Nanobody edits against an inhibitor I9 domain

The starting design is a nanobody of 124 residues, modelled against an inhibitor I9 domain-containing protein from rosids. Its residues are numbered sequentially along the chain, with no antibody numbering scheme.

Target: MADSTSSSTSEANVHIIYTEKPTNEEPKDYHLRTLSSVLGSDKAAKDALVYSYKEAASGFSAKLTPAQVAKISSTFL

Starting nanobody: QVQLVESGGGLVQAGGSLRLSCAASRRSSDLTLTAWFRQAPGKEREFVAKILWKDGTTTYGDSVKGRFTISRDNAEYLVYLQMDSLKPEDTAVYYCAARYVRIRGNIIYIKYYWGQGTQVTVSS

Computed backbone of the complex, before any changes:
Amino acid sequence: MADSTSSSTSEANVHIIYTEKPTNEEPKDYHLRTLSSVLGSDKAAKDALVYSYKEAASGFSAKLTPAQVAKISSTFL
Amino acid sequence: QVQLVESGGGLVQAGGSLRLSCAASRRSSDLTLTAWFRQAPGKEREFVAKILWKDGTTTYGDSVKGRFTISRDNAEYLVYLQMDSLKPEDTAVYYCAARYVRIRGNIIYIKYYWGQGTQVTVSS
Repeated sequence: MADSTSSSTSEANVHIIYTEKPTNEEPKDYHLRTLSSVLGSDKAAKDALVYSYKEAASGFSAKLTPAQVAKISSTFL
Repeated sequence: QVQLVESGGGLVQAGGSLRLSCAASRRSSDLTLTAWFRQAPGKEREFVAKILWKDGTTTYGDSVKGRFTISRDNAEYLVYLQMDSLKPEDTAVYYCAARYVRIRGNIIYIKYYWGQGTQVTVSS
């Protein structure tokens, strides 16, 4: 098998992010705000967002690099 | 379900000190961040301080920098907020919040929990 670790350090892949359903804001707005805090800008968040789930499941999908995934653990509220 | 319990609030004279504590019911390596927020009547909730469980990095709101100190007890999963040089404008309900993050391949679970709050009143 090819060594996938050499290509994964910089490549963005789609991730599914499950969050709580926001109470007093639209789900997409909450998801973009969450992404913006990780990615550093509203434009980057909009570009990374793939889908924003707003029905029974709460969450979104986004294209994230491994570095951005690691940053989610350290991102401020 | 995670429960956060704040303690240590009360009435104090301006210039005084208080130490708040936050206990999380779930002791898990998924706990990534604990923070303090406060809300005074008629105002929006304001960030006070946070600590990252990975490396202990702290961050403070501008209004409390230099006066408040956030710290933790790693073994007991306790977080403290030492509040010194208190001012009447520090009067608020203080909330503990915790973020839990679990990563399973390309799936990321993020969950926030909030305490019920503890009242801090600073008299002039």

The nanobody's CDR3 lies along a target strand, with Asn106, Ile108 and Ile110 pairing backbone to backbone with the target's Ile16 and Tyr18. The side chains of Ile108 and Ile110 reach between that strand and a target helix, and the binder's Lys111 forms a salt bridge with the target's Glu20. Nearby, the binder's Thr32, Leu33, Phe37, Lys50, Leu52, Arg99 and Tyr112 gather around the end of the target chain, Ile72 to Leu77.

Every structure and binding outcome here is computed, and none is measured. Each variant is built on and compared with the template, the best design so far, which at first is the starting nanobody.

1. Could T59A+G105E+I108R weaken the interaction with the target? Yes, it likely weakens it greatly, and the variant has no reliable pose. In the template, Thr59 makes no steady contact and Gly105 grazes the target's His15, while Ile108 nestles against the target's His15, Ile17, Val69 and Ile72. A charged arginine in that largely hydrophobic groove is a plausible cause, though the edits cannot be separated.

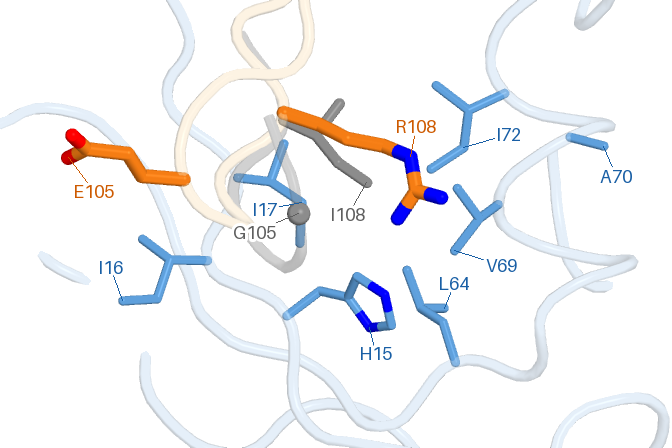
I108R and G105E are laid onto the earlier design's pose near the target's His15, Ile17, Val69 and Ile72, with old side chains gray, new ones orange and target residues blue. These views use one predicted model apiece and draw its polar contacts as dashes; only those that persist from model to model count as bonds in the text.

2. How would binding shift if the binder took on T32S? It would probably not shift, so the template stays. Thr32 in CDR1 touches the target's Ser73 and hydrogen-bonds to its backbone, whereas serine keeps only the touch. The binder's Val101 and Ile103 pick up contacts with the target helix, which may compensate.

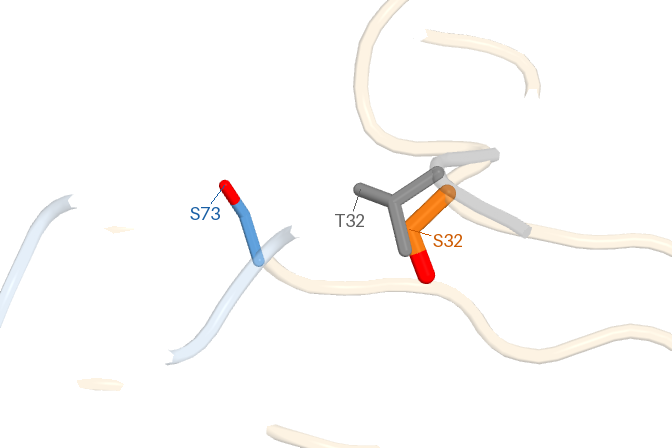
T32S is shown beside the target's Ser73.

3. In which direction does binding move for R104D+K111R+Y112D? Upward: predicted binding improves, and this variant becomes the template. In CDR3, position 104 makes no steady contact either way. Arg111 trades lysine's salt bridge to the target's Glu20 for hydrogen bonds to the backbone of Tyr18 and Thr19. Asp112 gives up tyrosine's contact with the target's Leu77 and hydrogen-bonds through its own backbone to Glu20, despite their like charges. The binder's Leu33 and Lys50 also gain contacts around the target's Ser74. The new hydrogen bonds may outweigh the losses, but no single edit can take the credit.

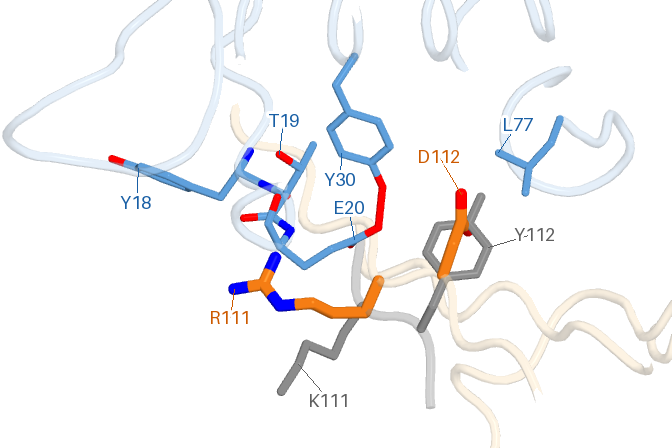
Y112D and K111R are shown with the target's Tyr18, Thr19, Glu20 and Leu77.

4. Does I107Y clear the bar of binding at least as well as the template? Yes, it is predicted to match the template, which stays in place. Ile107 rests on the target's Tyr18, and tyrosine reaches Ile16 as well, while the binder's Leu33 loses the target's Thr75. Side chains alternate along a strand, so this one points away from the groove and probably has room to vary.

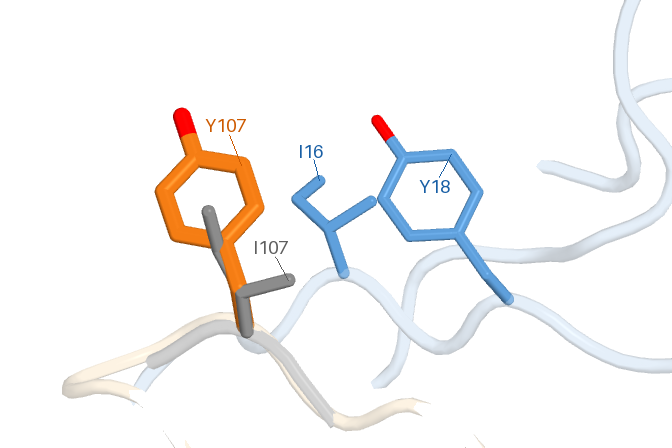
I107Y is shown with the target's Ile16 and Tyr18.

5. Does Y109H lose or gain affinity? Neither, by prediction, and the template is unchanged. Tyr109 in CDR3 lies against the target's Tyr18, and histidine does the same. The smaller, more polar ring appears sufficient for this contact.

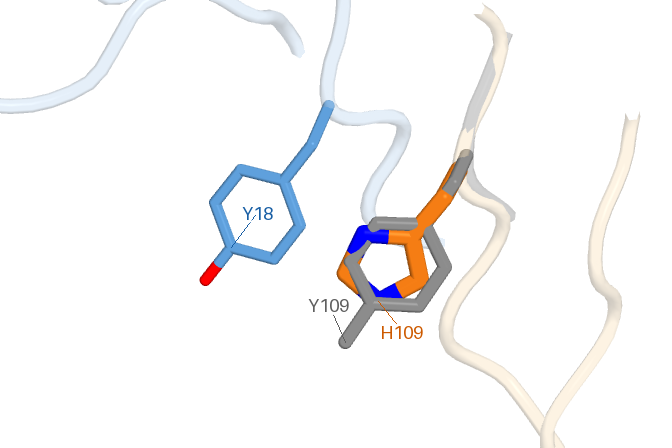
Y109H is shown beside the target's Tyr18.

6. Could L31Y+D104R+D112Y weaken the interaction? Yes, it likely does, and the edits are dropped. Binder positions 31 and 104 make no steady contact before or after. Tyr112 settles against the target's Phe76 and Leu77 but loses the backbone hydrogen bond to Glu20, and the binder's Lys50 loses its bond to the target's Ser74. Since Arg111 is still present, it may not account for the earlier gain alone, although L31Y clouds the comparison.

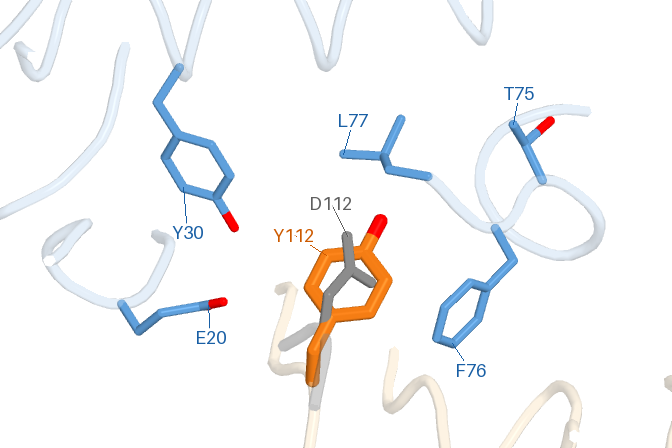
D112Y is shown with the target's Glu20, Phe76 and Leu77.

7. What would L33F+G105E+I108L do to binding? It would likely weaken, so the template stands. Phe33 covers the target's Ser74, Thr75 and Phe76 as leucine does, and Glu105 makes no steady contact. Leu108 keeps the backbone pairing and touches the target's Ile17 and Val69, but loses His15 and Ile72. The binder's Thr32 and Leu52 also slip off the target helix. Leucine's different branching may fit the groove less well, though the other edits could contribute.

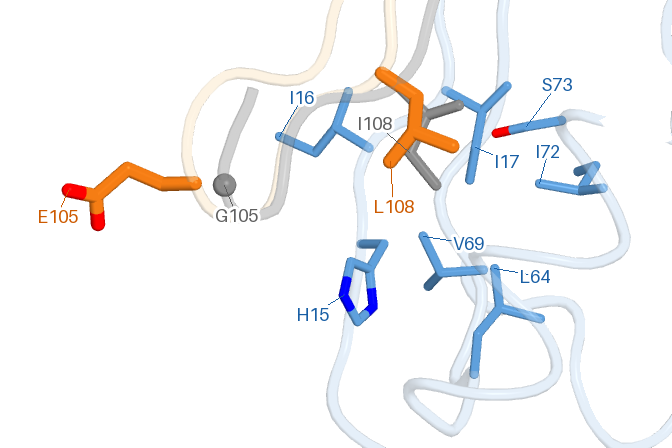
I108L and G105E are shown with the target's His15, Ile17, Val69 and Ile72.

8. Which way does L52R move binding? Neither way, by prediction, and Leu52 stays. This CDR2 residue leans on the target's Ser74, and arginine keeps that contact. A small polar partner at the end of a helix probably leaves a charge free to face the water.

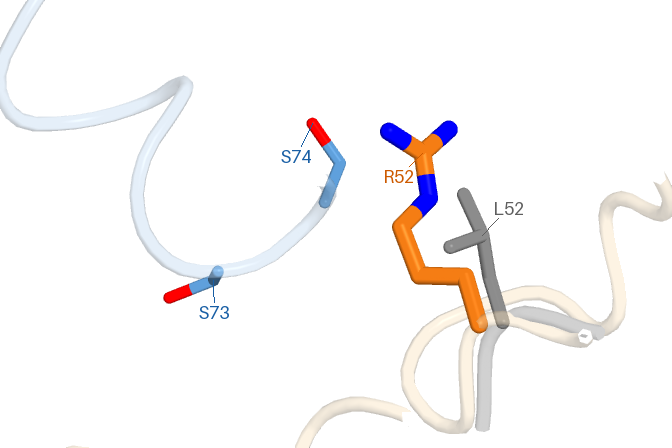
L52R is shown with the target's Ser73 and Ser74.

9. Is N106L at least as good as the template? Yes, it is predicted to surpass it, and it becomes the new template. Asparagine and leucine both touch the target's His15 and pair through the backbone with Ile16, so the contacts alone do not explain the gain. Leucine may offer the histidine ring a better nonpolar surface, or favor the strand shape in CDR3.

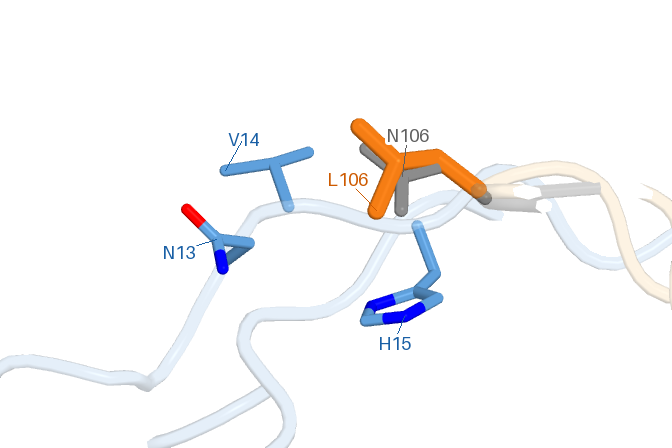
N106L is shown with the target's Asn13, Val14 and His15.

10. Is affinity lost or gained with I108V? The model has it lost, and Ile108 stays. Valine preserves the backbone pairing, but its side chain touches only the target's Ile17, giving up His15, Val69 and Ile72. Neighboring contacts rearrange, with the binder's Thr32 losing its hydrogen bond to the target's Ser73. Being just one carbon shorter apparently leaves the groove underfilled.

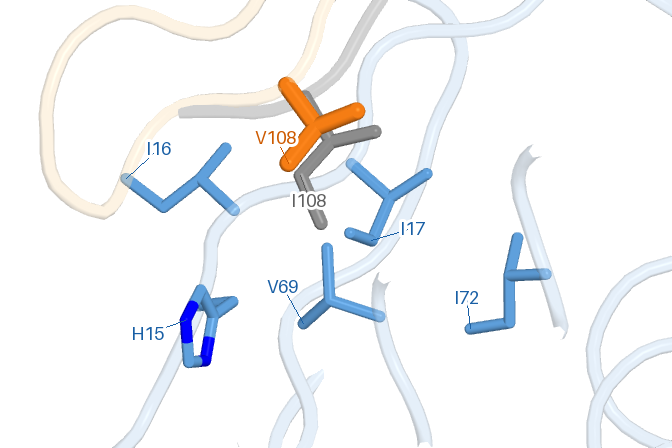
I108V is shown with the target's His15, Ile17, Val69 and Ile72.

11. Could A98F weaken the interaction? Yes, it likely weakens it, so Ala98 is kept. At the base of CDR3, alanine only brushes the target's Phe76, and phenylalanine gets no more out of it. The contacts do not explain the loss, though the bulky ring may crowd the nanobody's own loop.

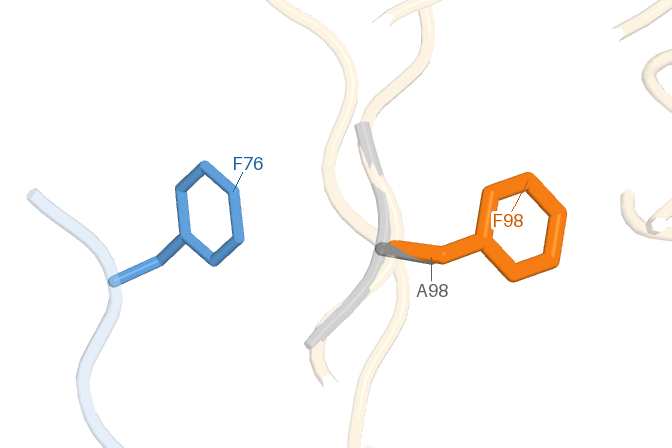
A98F is shown near the target's Phe76.

12. How would binding shift with L33A+K54S+L106N? It would likely weaken, and the template holds. Ala33 keeps the target's Phe76 but loses Ser74 and Thr75, while the binder's Trp114 comes off Phe76. Position 54 in CDR2 has no steady contact either way. Asn106 makes the same contacts as leucine but undoes an edit favored by itself, so the loss cannot be assigned to the shortened residue 33 alone.

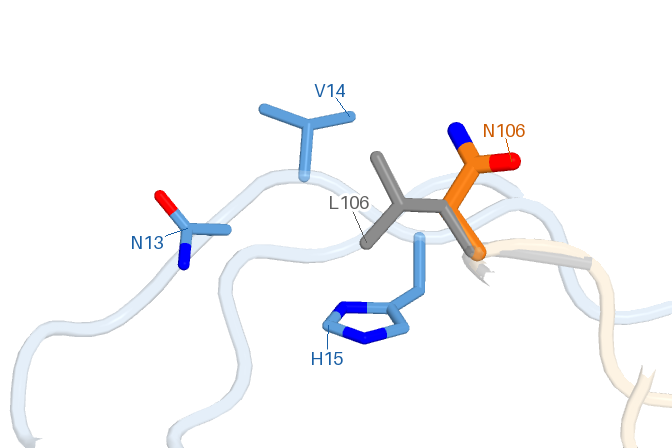
L106N is shown with the target's Asn13, Val14 and His15.

13. In which direction does L33I take binding? No change is predicted, and Leu33 stays. Isoleucine covers the target's Ser74, Thr75 and Phe76 and adds Ser73, while the binder's Thr32 loses its hydrogen bond there. A hydrophobic side chain of this size seems to serve with either branching.

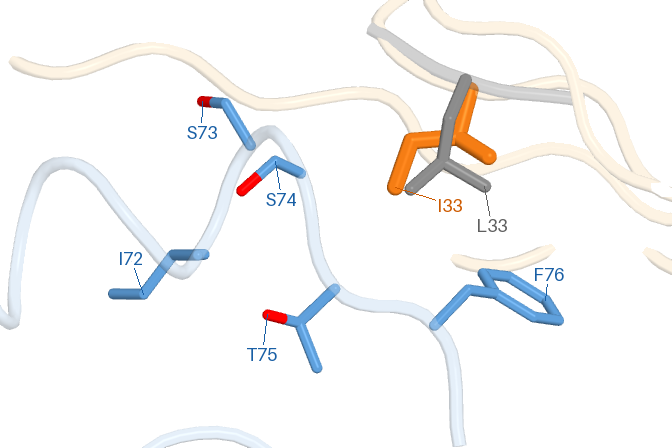
L33I is shown with the target's Ser73, Ser74, Thr75 and Phe76.

14. Does V101M measure up to the template? No, it is predicted to fall short and is set aside. Val101 in CDR3 sits against the target's Ile72, and methionine keeps that contact while extending to Ser73. However, the binder's Ile108 loses Ile72. The longer side chain may be competing for space with a more valuable neighbor.

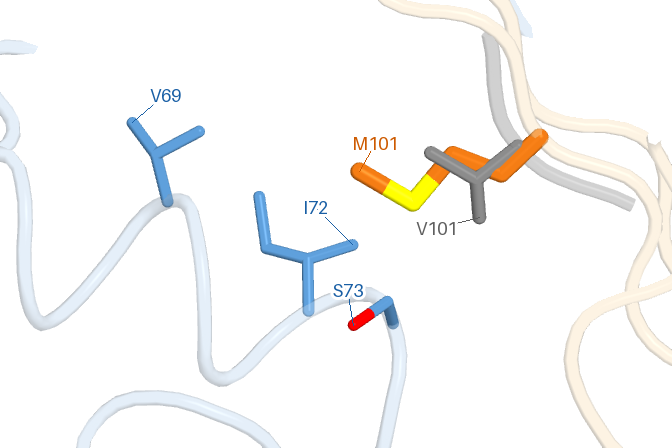
V101M is shown with the target's Val69, Ile72 and Ser73.

15. Does I108Q lose or gain affinity? It is predicted to lose a great deal, so Ile108 remains. Glutamine keeps the backbone pairing, touches the target's Ile17 and Val69, and even hydrogen-bonds to Ser73. But it loses His15 and Ile72, and the binder's Val101 loses Ile72 too. The new bond probably cannot repay the cost of placing a polar amide where hydrophobic packing was.

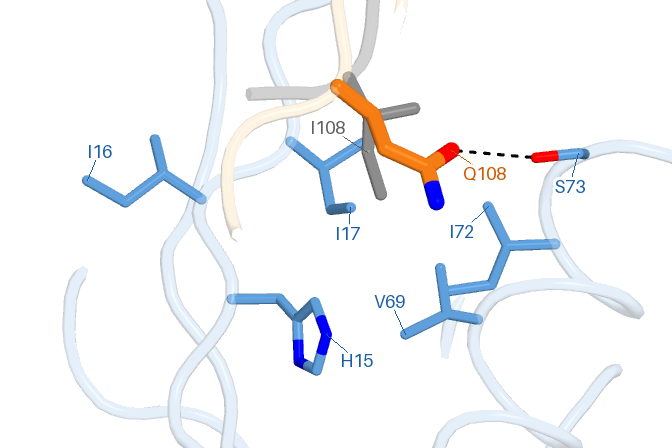
I108Q is shown with the target's His15, Ile17, Val69, Ile72 and Ser73.

16. Could D112M weaken the interaction? Yes, it likely does, and Asp112 is kept. Methionine removes the like charge beside the target's Glu20, but also loses the backbone hydrogen bond to it and the contact with Phe76. The binder's Leu33 and Arg99 lose contacts with the target's final residues as well. Tyrosine lacks the same hydrogen bond, so aspartate may help by holding the local backbone in a useful position.

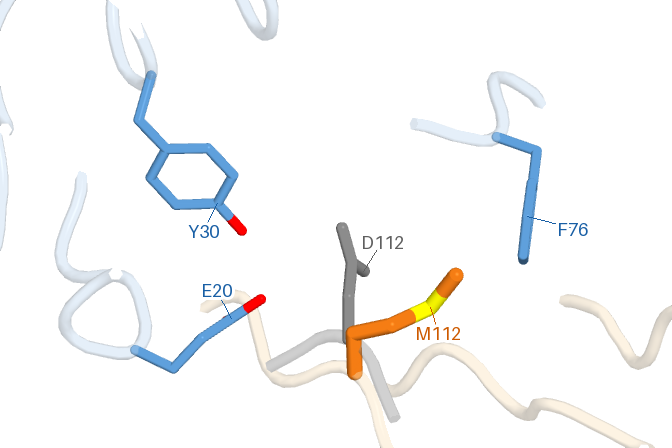
D112M is shown with the target's Glu20, Tyr30 and Phe76.

17. What would happen to binding with L33T? It would likely weaken, leaving the template as it is. Threonine hydrogen-bonds to the backbone of the target's Ser73 and still touches Phe76, but no longer covers Ser74 and Thr75. The binder's Arg111 and Trp114 also lose contacts. Hydrophobic coverage seems worth more here than an added hydrogen bond.

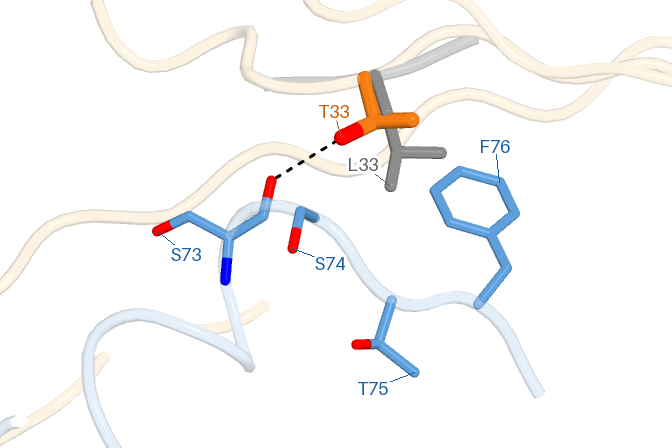
L33T is shown with the target's Ser73, Ser74, Thr75 and Phe76.

18. Which way does binding go for L33E+L52N+Y109E? Downward: predicted binding deteriorates sharply, and the edits are discarded. Glu33 hydrogen-bonds to the backbone of the target's Phe76 but loses Thr75. Asn52 only skims the target's Ser74, and Glu109 hardly meets its Tyr18. The binder's Lys50 and Arg99 lose hydrogen bonds to the target's Ser74 and Ile72. Thinner packing and added negative charge may both matter, but the blame cannot be divided among the edits.

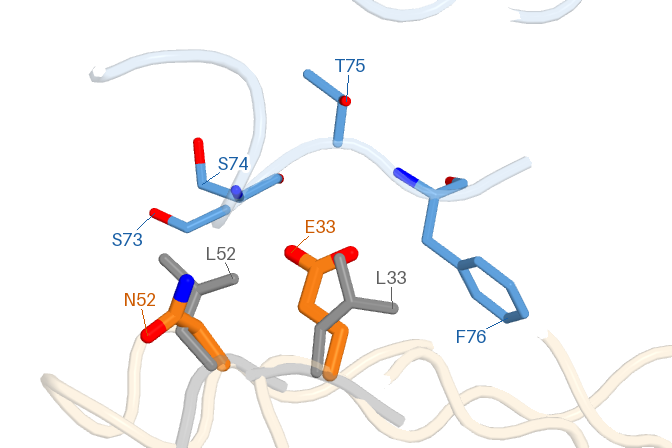
L33E and L52N are shown with the target's Ser73, Ser74, Thr75 and Phe76.

19. Does W53I do at least as well as the template? Yes, it is predicted to match it, and the template stays. Neither tryptophan nor isoleucine at this CDR2 position makes steady contact with the target, which probably explains why the swap matters so little.

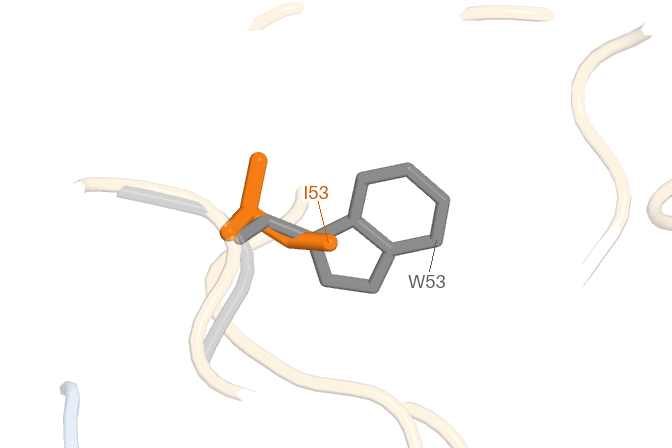
W53I is shown with no target residue close enough to draw.

The best design overall is the template from variant 9, carrying R104D+N106L+K111R+Y112D. It is predicted to bind far better than the start, with moderate confidence in the modelled interface.

Final nanobody: QVQLVESGGGLVQAGGSLRLSCAASRRSSDLTLTAWFRQAPGKEREFVAKILWKDGTTTYGDSVKGRFTISRDNAEYLVYLQMDSLKPEDTAVYYCAARYVRIDGLIIYIRDYWGQGTQVTVSS

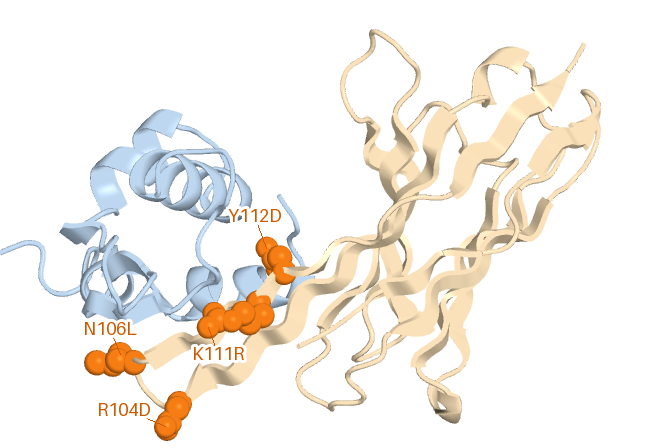
The whole final complex is shown with the target pale blue, the binder pale orange and the side chains that differ from the start as orange spheres.

What does this target want from a binder? The predictions favor a CDR3 strand that pairs with the target's Ile16 and Tyr18 and fills the groove beside Ile17, Val69 and Ile72. Binder position 108 needs isoleucine most clearly: valine falls short, glutamine falls far short, and leucine and arginine appear only in losing combinations. Ile110 shares that groove, though it is never varied. Leucine is favored over asparagine at 106, and compact valine over methionine at 101.

Around the end of the target chain, the predictions favor leucine or isoleucine at binder position 33, with Lys50 and Arg99 hydrogen-bonding to the target's backbone. Near the target's Glu20 they favor Arg111 and Asp112, introduced together with Asp104, and Asp112 outperforms methionine despite its charge. Binder positions 32, 52, 53, 107 and 109 each tolerate a substitution without a predicted gain.

The modelled results argue against shorter or polar side chains at 33 and 108, extra bulk at 98 and 101, and giving up hydrophobic packing for an isolated hydrogen bond.